# Designing a nanobody against a bacterial HicB antitoxin

The target is a bacterial HicB family antitoxin from a type II toxin-antitoxin system.

Target sequence, possibly one domain of the protein: MDYVAKVSREGSQWLVEFPDCPGCATYGNSKAEAQAMAKEALDLWLESELAHGAVPPRPAYDSAKGWRITVEITLAMAIQLRWLREDRNLTQGQLAKMAGVSQQQIAKLERPGGNPTVKTLDAVGKALGMRFTGMFQAA

Starting nanobody, numbered sequentially rather than by an antibody scheme: EVQLVESGGGLVQAGGSLRLFCAASGFTLSDYVIAWLRQAPGKRREWVALIMIGGIANYADSVKDRFTISRDNAKNTVSLQMNSLKPEDTAIYFCARIQGAKADLWGQGTQVTVSS

Backbone model:
């Protein structure tokens, strides 16, 4: 799950902003630092949205000149599950009942820093009419 | 007229602390991303810290855990608390307003000098 960053140079610094994430921005004193700081800023910003009960914005901005920044995988899974549940107008309790898991397990899946089991993801996915498919790819 | 004005600079001994302020007039600071940058004599300007509109802070590695950026909406100011100061922190410190991935407003800067 990727968001595209808008990037500009100002002297020796690199300024990065995420148009889909209002107010999510960072600097770097080199291109490499700016790329690392962009990932950190995006992950922190999205984590904060979830922690405050907000539904994170979906990626819509795209530009060939921008940087594609990948969200941390457990955070990405939490956000995607939140989107799927919200799209169906389900509470966490309703989804838990449908998936045969506890509401606490659903809350944990949608929380930043979660580490769900593949079995739990499969059960929740089936309850949502979705297939969870995990595949390893070359780096 | 829109302006940013830095204050709070001065001379401090190594290991000491200093608090810088960036005051805005003509606009609301909390509507923008605000950054602190610094420039030592003969060196490139570098960014130091940044506070996002939502209050999330980000820091350059060289100042992480020593510096804290914060915002006071009632006073329309951003501050930089600088602890455990080192001689290499000696620089002119600037605040900047960020919009559209660009610094479009700069203060005049405030001098910080850290003596060994």
């Amino acid at each position: 799950m990727d968001y595209v960053a808008k990037v500009s140079r100002e002297g020796s610094q690199w300024l990065v902003e995420f148009p889909d994430c209002p107010g999510c921005a960072t600097y770097g004193n080199s291109k490499a630092e700016a790329q690392a700081m962009a990932k950190e800023a995006l992950d922190l910003w999205l984590e904060s949205e979830l922690a405050h009960g907000a539904v994170p914005p979906r990626p819509a901005y795209d530009s060939a000149k921008g940087w594609r920044i990948t969200v941390e995988i457990t955070l990405a899974m939490a956000i995607q599950l939140r989107w799927l549940r919200e799209d169906r107008n389900l509470t966490q309790g309703q989804l838990a009942k449908m998936a045969g898991v506890s509401q606490q397990q659903i809350a944990k899946l949608e929380r930043p820093g979660g580490n769900p089991t593949v079995k739990t993801l499969d059960a929740v996915g089936k309850a949502l009419g979705m297939r969870f498919t995990g595949m390893f790819q070359a780096a | 007229e829109v302006q940013l004005v830095e204050s709070g600079g001065g001379l401090v001994q190594a290991g000491g602390s200093l608090r810088l302020f960036c005051a805005a007039s003509g606009f609301t600071l909390s509507d923008y991303v605000i950054a602190w940058l610094r420039q030592a004599p003969g060196k490139r300007r570098e960014w130091v810290a940044l506070i996002m509109i939502g209050g999330i802070a980000n820091y350059a590695d060289s100042v992480k855990d020593r510096f804290t950026i914060s915002r006071d909406n009632a006073k329309n100011t951003v501050s930089l608390q600088m602890n455990s100061l080192k001689p290499e922190d000696t620089a002119i410190y600037f605040c900047a307003r960020i919009q559209g991935a660009k610094a479009d407003l700069w203060g005049q800067g405030t001098q910080v000098t850290v003596s060994s």

All structures and binding outcomes here are computed predictions, not experimental measurements.

## 1. Lys102His

Problem: What happens when Lys102, in the nanobody's CDR3 loop, becomes histidine?

Solution: The variant ranks lower than the starting design, which remains the template, the best design so far. Histidine is shorter than lysine and mostly uncharged, but neither design is placed reliably on the target, so contacts cannot explain the drop.

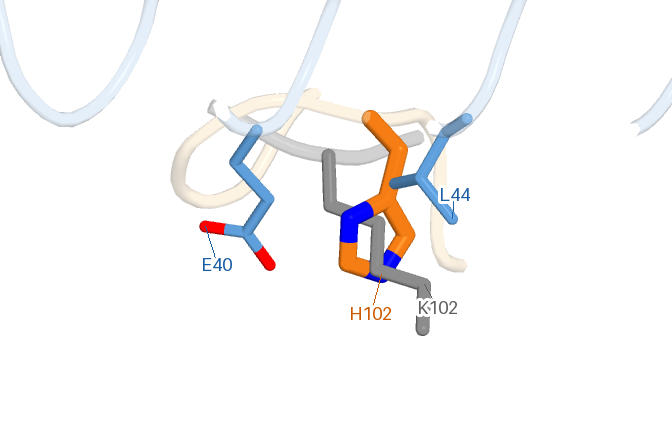
Lys102His near target Glu40 and Leu44, with the old binder laid onto the new pose, the old side chain gray, the new one orange and target residues blue. Here and below, any dashes link polar atoms that lie close in one sampled model; the text follows the consensus of the predictions, so the two can differ.

## 2. Ala103Pro

Problem: How does the design respond to proline in place of CDR3 Ala103?

Solution: The ranking is about the same, and the template keeps alanine. Proline restricts the backbone and removes its amide hydrogen, yet the nanobody's position on the target remains uncertain.

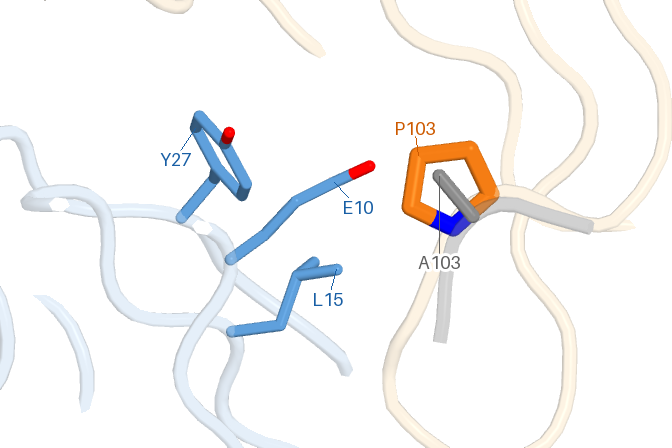
Ala103Pro with target Glu10, Leu15 and Tyr27.

## 3. Leu50Asp

Problem: What follows from replacing Leu50, in CDR2, with aspartate?

Solution: Computed binding goes down, and the mutation is dropped. A hydrophobic side chain gives way to a charge that would be costly to bury, although without a dependable model of either complex this reason is only a guess.

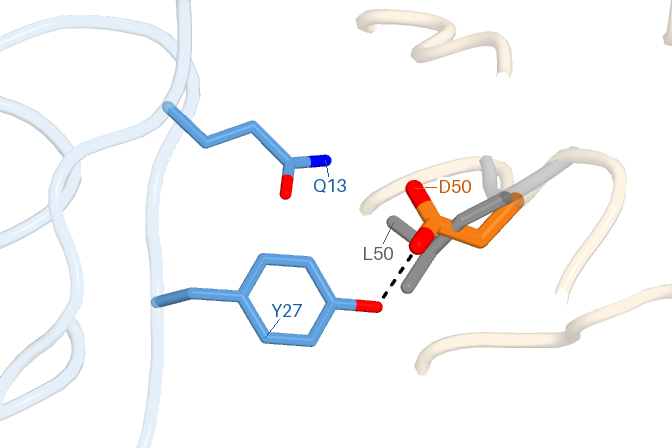
Leu50Asp near target Gln13 and Tyr27, with the old binder laid onto the new pose.

## 4. Leu50Phe

Problem: How does aromatic phenylalanine fare at the same CDR2 position?

Solution: It is disfavored by the calculation, so Leu50 stays. The binding geometry is still unresolved, but the result suggests that hydrophobicity alone is not enough here.

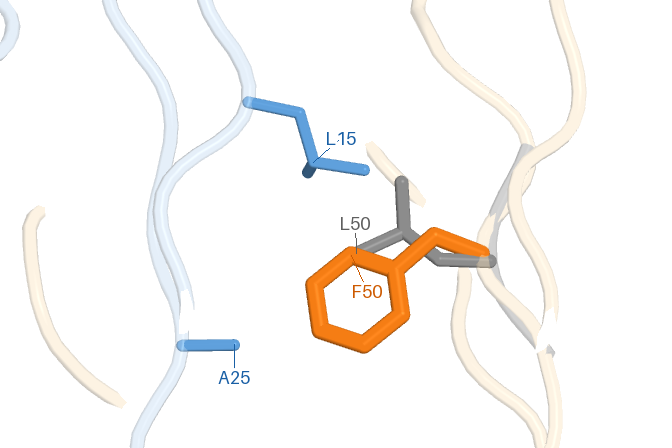
Leu50Phe near target Leu15 and Ala25, with the old binder laid onto the new pose.

## 5. Ile56Val

Problem: What is the effect of shortening CDR2 Ile56 to valine?

Solution: This variant ranks lower and is set aside. Valine keeps isoleucine's branching with one carbon fewer. Neither design settles convincingly on the target, so no particular contact can be blamed.

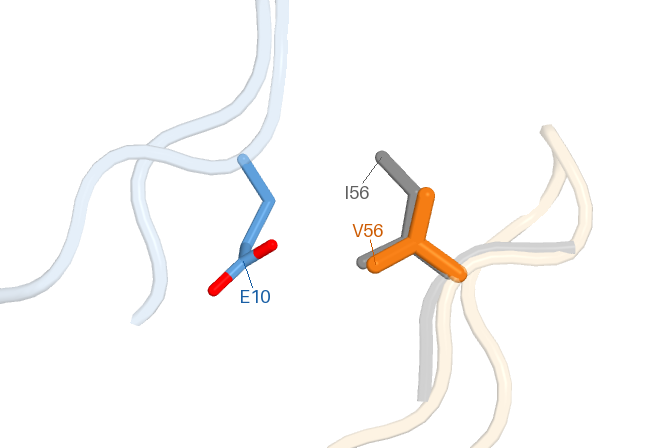
Ile56Val near target Glu10, with the old binder laid onto the new pose.

## 6. Gly100Asp

Problem: What happens when CDR3 Gly100 becomes aspartate?

Solution: The modelled interface improves greatly, and this variant becomes the template. The nanobody, previously hard to place, now takes a credible position in which Asp100 forms a backbone hydrogen bond with target Glu17, on a strand.

The mutation also brings a negative charge close to that glutamate, so charge pairing does not explain the gain. One possibility is that replacing flexible glycine steadies CDR3 in a shape that suits the strand.

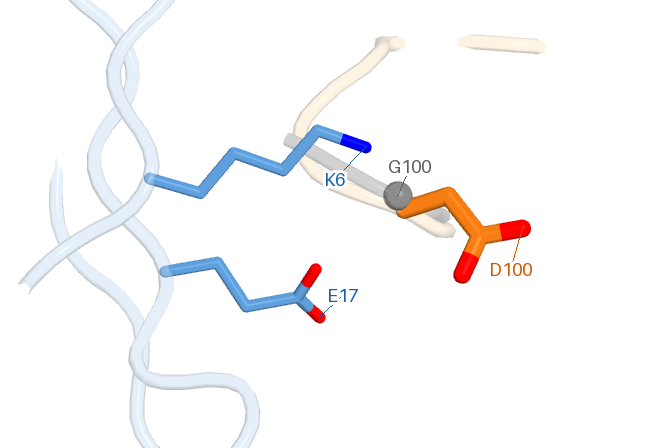
Gly100Asp with target Lys6 and Glu17.

## 7. Ile56Val with Asp100

Problem: With Asp100 in the template, what does the CDR2 mutation Ile56Val do?

Solution: Computed binding is essentially unchanged, and Ile56 is retained. Isoleucine rests against Leu44 and Trp45 on a target helix. Valine reaches only Leu44, while nanobody Met52 picks up contact with Trp45, which may compensate. The same mutation is disfavored in the starting design, so its effect can depend on the surrounding sequence.

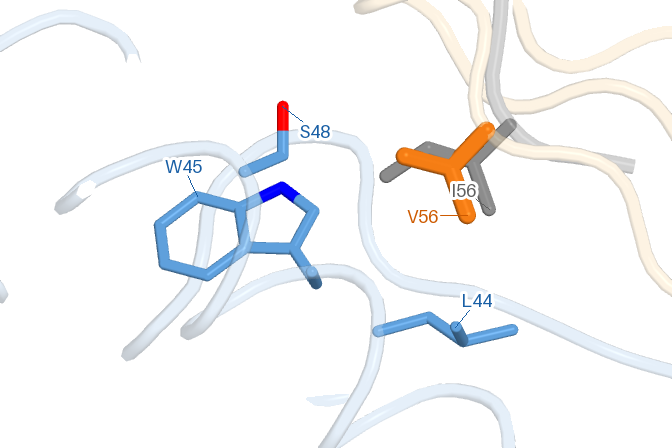
Ile56Val with target Leu44, Trp45 and Ser48.

## 8. Leu50Tyr

Problem: How does tyrosine compare with leucine at CDR2 position 50?

Solution: The modelled interface deteriorates sharply, and the template is unchanged. Leu50 sits against target strand residues Ala25 and Thr26, whereas the tyrosine variant has no trustworthy placement. The bulky ring may not fit this space. Together with the earlier aspartate and phenylalanine results, this suggests a preference for a medium-sized aliphatic side chain.

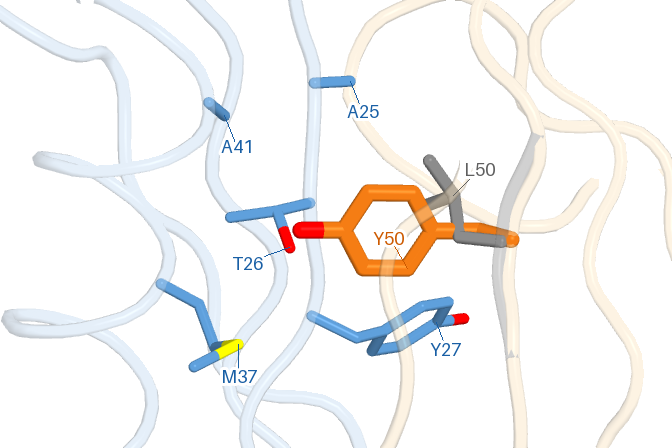
Leu50Tyr laid onto the template's pose, with target Ala25, Thr26, Tyr27, Met37 and Ala41.

## 9. Lys102Arg

Problem: What comes of exchanging CDR3 Lys102 for arginine?

Solution: The variant ranks about level with the template, which keeps lysine. Either side chain only grazes target Glu10 and Leu15. A mutation that preserves length and positive charge fairly well probably alters little at such a marginal contact.

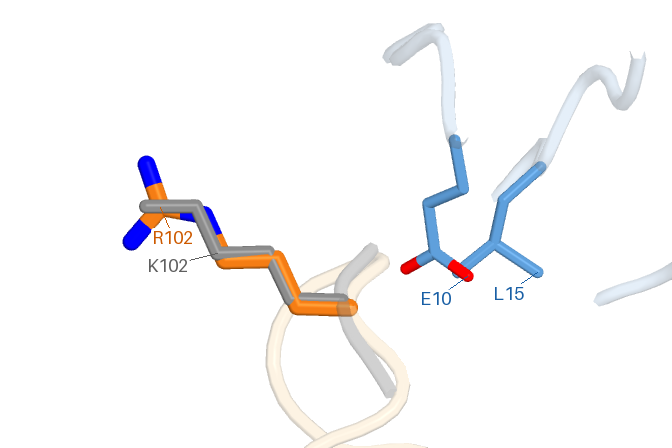
Lys102Arg with target Glu10 and Leu15.

## 10. Met52Glu

Problem: What does glutamate do in place of CDR2 Met52?

Solution: The modelled interaction gets much weaker, so methionine stays. Met52 nestles against target Cys24 and Ala41, between a loop and a helix. With glutamate, the calculation no longer finds a reliable arrangement. A likely reason is that this largely nonpolar patch cannot repay the cost of stripping water from a carboxylate.

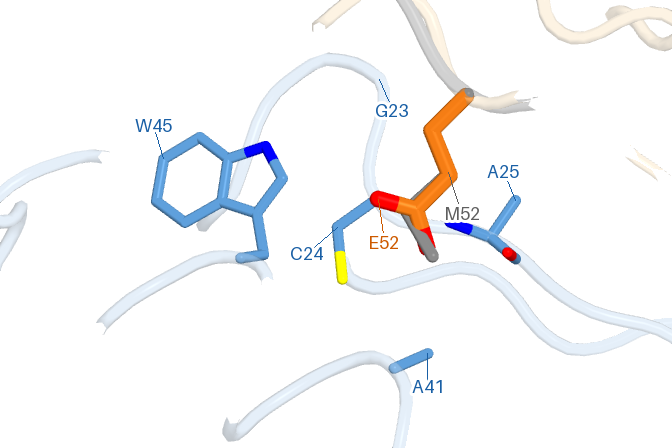
Met52Glu laid onto the template's pose, with target Gly23, Cys24, Ala25, Ala41 and Trp45.

## 11. Ala101Leu

Problem: What is the result of enlarging CDR3 Ala101 to leucine?

Solution: Computed binding goes up, and Leu101 joins Asp100 in the template. Alanine lies against target Lys6 and makes backbone hydrogen bonds with Ser8 and Glu17. Leucine keeps these interactions and extends its packing across target Val7, Ser8, Leu15, Val16 and Glu17.

Fuller coverage of these strands plausibly explains the gain. There are shifts elsewhere too: nanobody Trp47 gains contact with target Asn29, and nanobody Val33 loses contact with target Gly23.

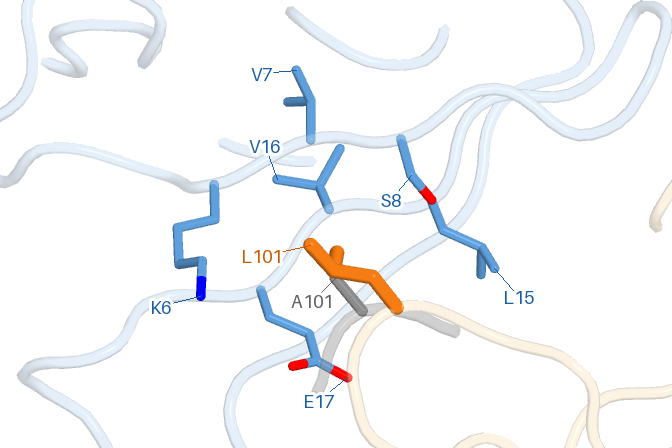
Ala101Leu with target Lys6, Val7, Ser8, Leu15, Val16 and Glu17.

## 12. Asn58Val

Problem: How does the design fare when CDR2 Asn58 becomes valine?

Solution: The calculation favors this variant, which becomes the template. Asparagine forms a hydrogen bond with target Thr26. Valine gives that up and instead leans on target helix residues Met37 and Ala41. Burying these nonpolar surfaces may be worth more than a hydrogen bond that water can also supply.

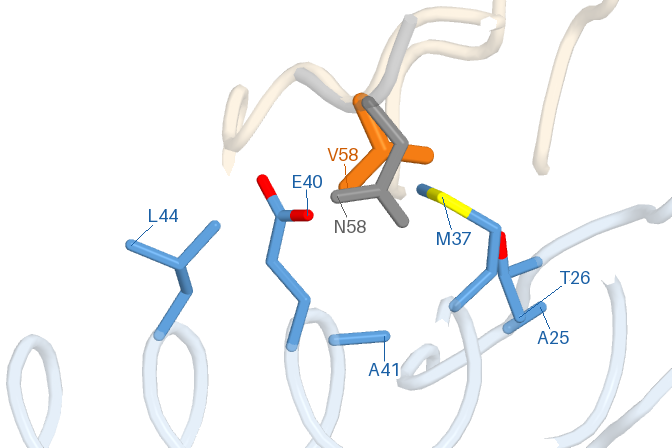
Asn58Val with target Ala25, Thr26, Met37, Glu40, Ala41 and Leu44.

## 13. Tyr59Thr

Problem: What happens when the neighboring CDR2 residue, Tyr59, becomes threonine?

Solution: The variant ranks lower, and tyrosine is kept. Either residue only brushes target Met37, so the cause may be indirect. In the variant, nanobody Val58 loses its packing against Met37, and nanobody Asp61 comes close to the similarly charged target Glu33. The tyrosine ring may help hold this stretch of the nanobody in position.

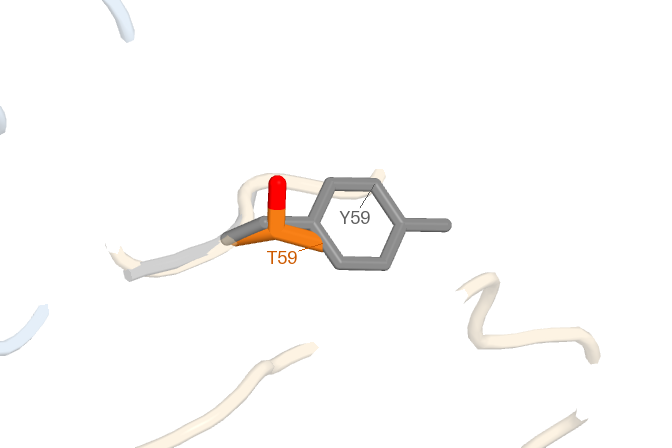
Tyr59Thr, with no target residue near enough to be drawn.

## 14. Ile56Leu

Problem: What follows when CDR2 Ile56 is replaced by its isomer, leucine?

Solution: Computed binding goes down steeply, and the mutation is discarded. In this template, Ile56 fits against target Leu44, Trp45 and Ser48, but the leucine variant cannot be positioned with confidence. Shape is the likely issue. Isoleucine branches next to the backbone, as does the valine tolerated in variant 7, while leucine branches one carbon farther out.

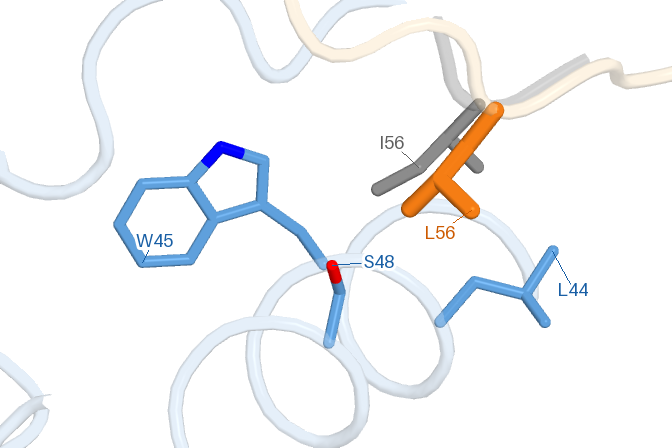
Ile56Leu with target Leu44, Trp45 and Ser48.

## 15. Leu101Ser

Problem: How does small, polar serine compare with leucine at CDR3 position 101?

Solution: The modelled interaction gets far weaker, so Leu101 stays. Serine touches target Glu17 and hydrogen-bonds to it, but loses leucine's packing with Lys6, Val7, Ser8, Leu15 and Val16, along with the backbone hydrogen bond to Ser8. Its polar contact apparently cannot replace that broad coverage, in keeping with leucine's advantage over alanine.

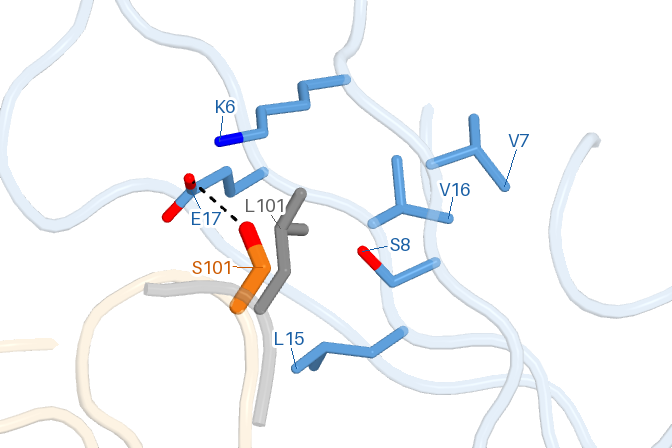
Leu101Ser with target Lys6, Val7, Ser8, Leu15, Val16 and Glu17.

## The final design

The best design is variant 12, which carries Asn58Val, Gly100Asp and Ala101Leu. It ranks far higher than the starting nanobody, and its interface is predicted with moderate confidence.

Final sequence: EVQLVESGGGLVQAGGSLRLFCAASGFTLSDYVIAWLRQAPGKRREWVALIMIGGIAVYADSVKDRFTISRDNAKNTVSLQMNSLKPEDTAIYFCARIQDLKADLWGQGTQVTVSS

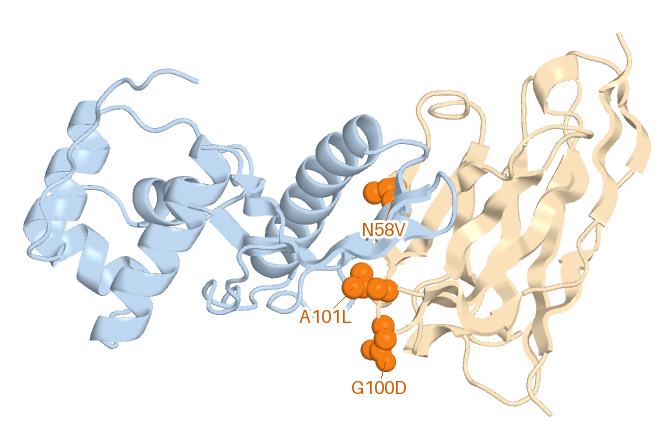
The whole final complex, with the target pale blue, the nanobody pale orange and the side chains that differ from the start as orange spheres.

## What this target wants from a binder

In CDR3, the predictions favor a sizeable nonpolar side chain at 101, where leucine covers the target strands around Val7 and Val16 and keeps backbone hydrogen bonds to Ser8 and Glu17. They also strongly favor aspartate over glycine at 100, perhaps for its effect on loop shape.

In CDR2, they favor nonpolar side chains of particular shapes. Leu50 meets target Ala25 and Thr26, and Met52 meets target Cys24 and Ala41. The beta-branched Ile56 and Val58 lie along the target's helical surface from Met37 to Ser48.

Other modelled contacts come from positions that no variant tests. Nanobody Ala35, Leu37, Trp47 and Ile98 gather around target Tyr27, and framework Lys64 forms a salt bridge with target Glu40.

The calculations argue against acidic residues at nanobody positions 50 and 52, aromatic rings at 50, leucine at 56, threonine at 59 and serine at 101. Overall, they favor closely fitted hydrophobic packing, supported by backbone hydrogen bonds.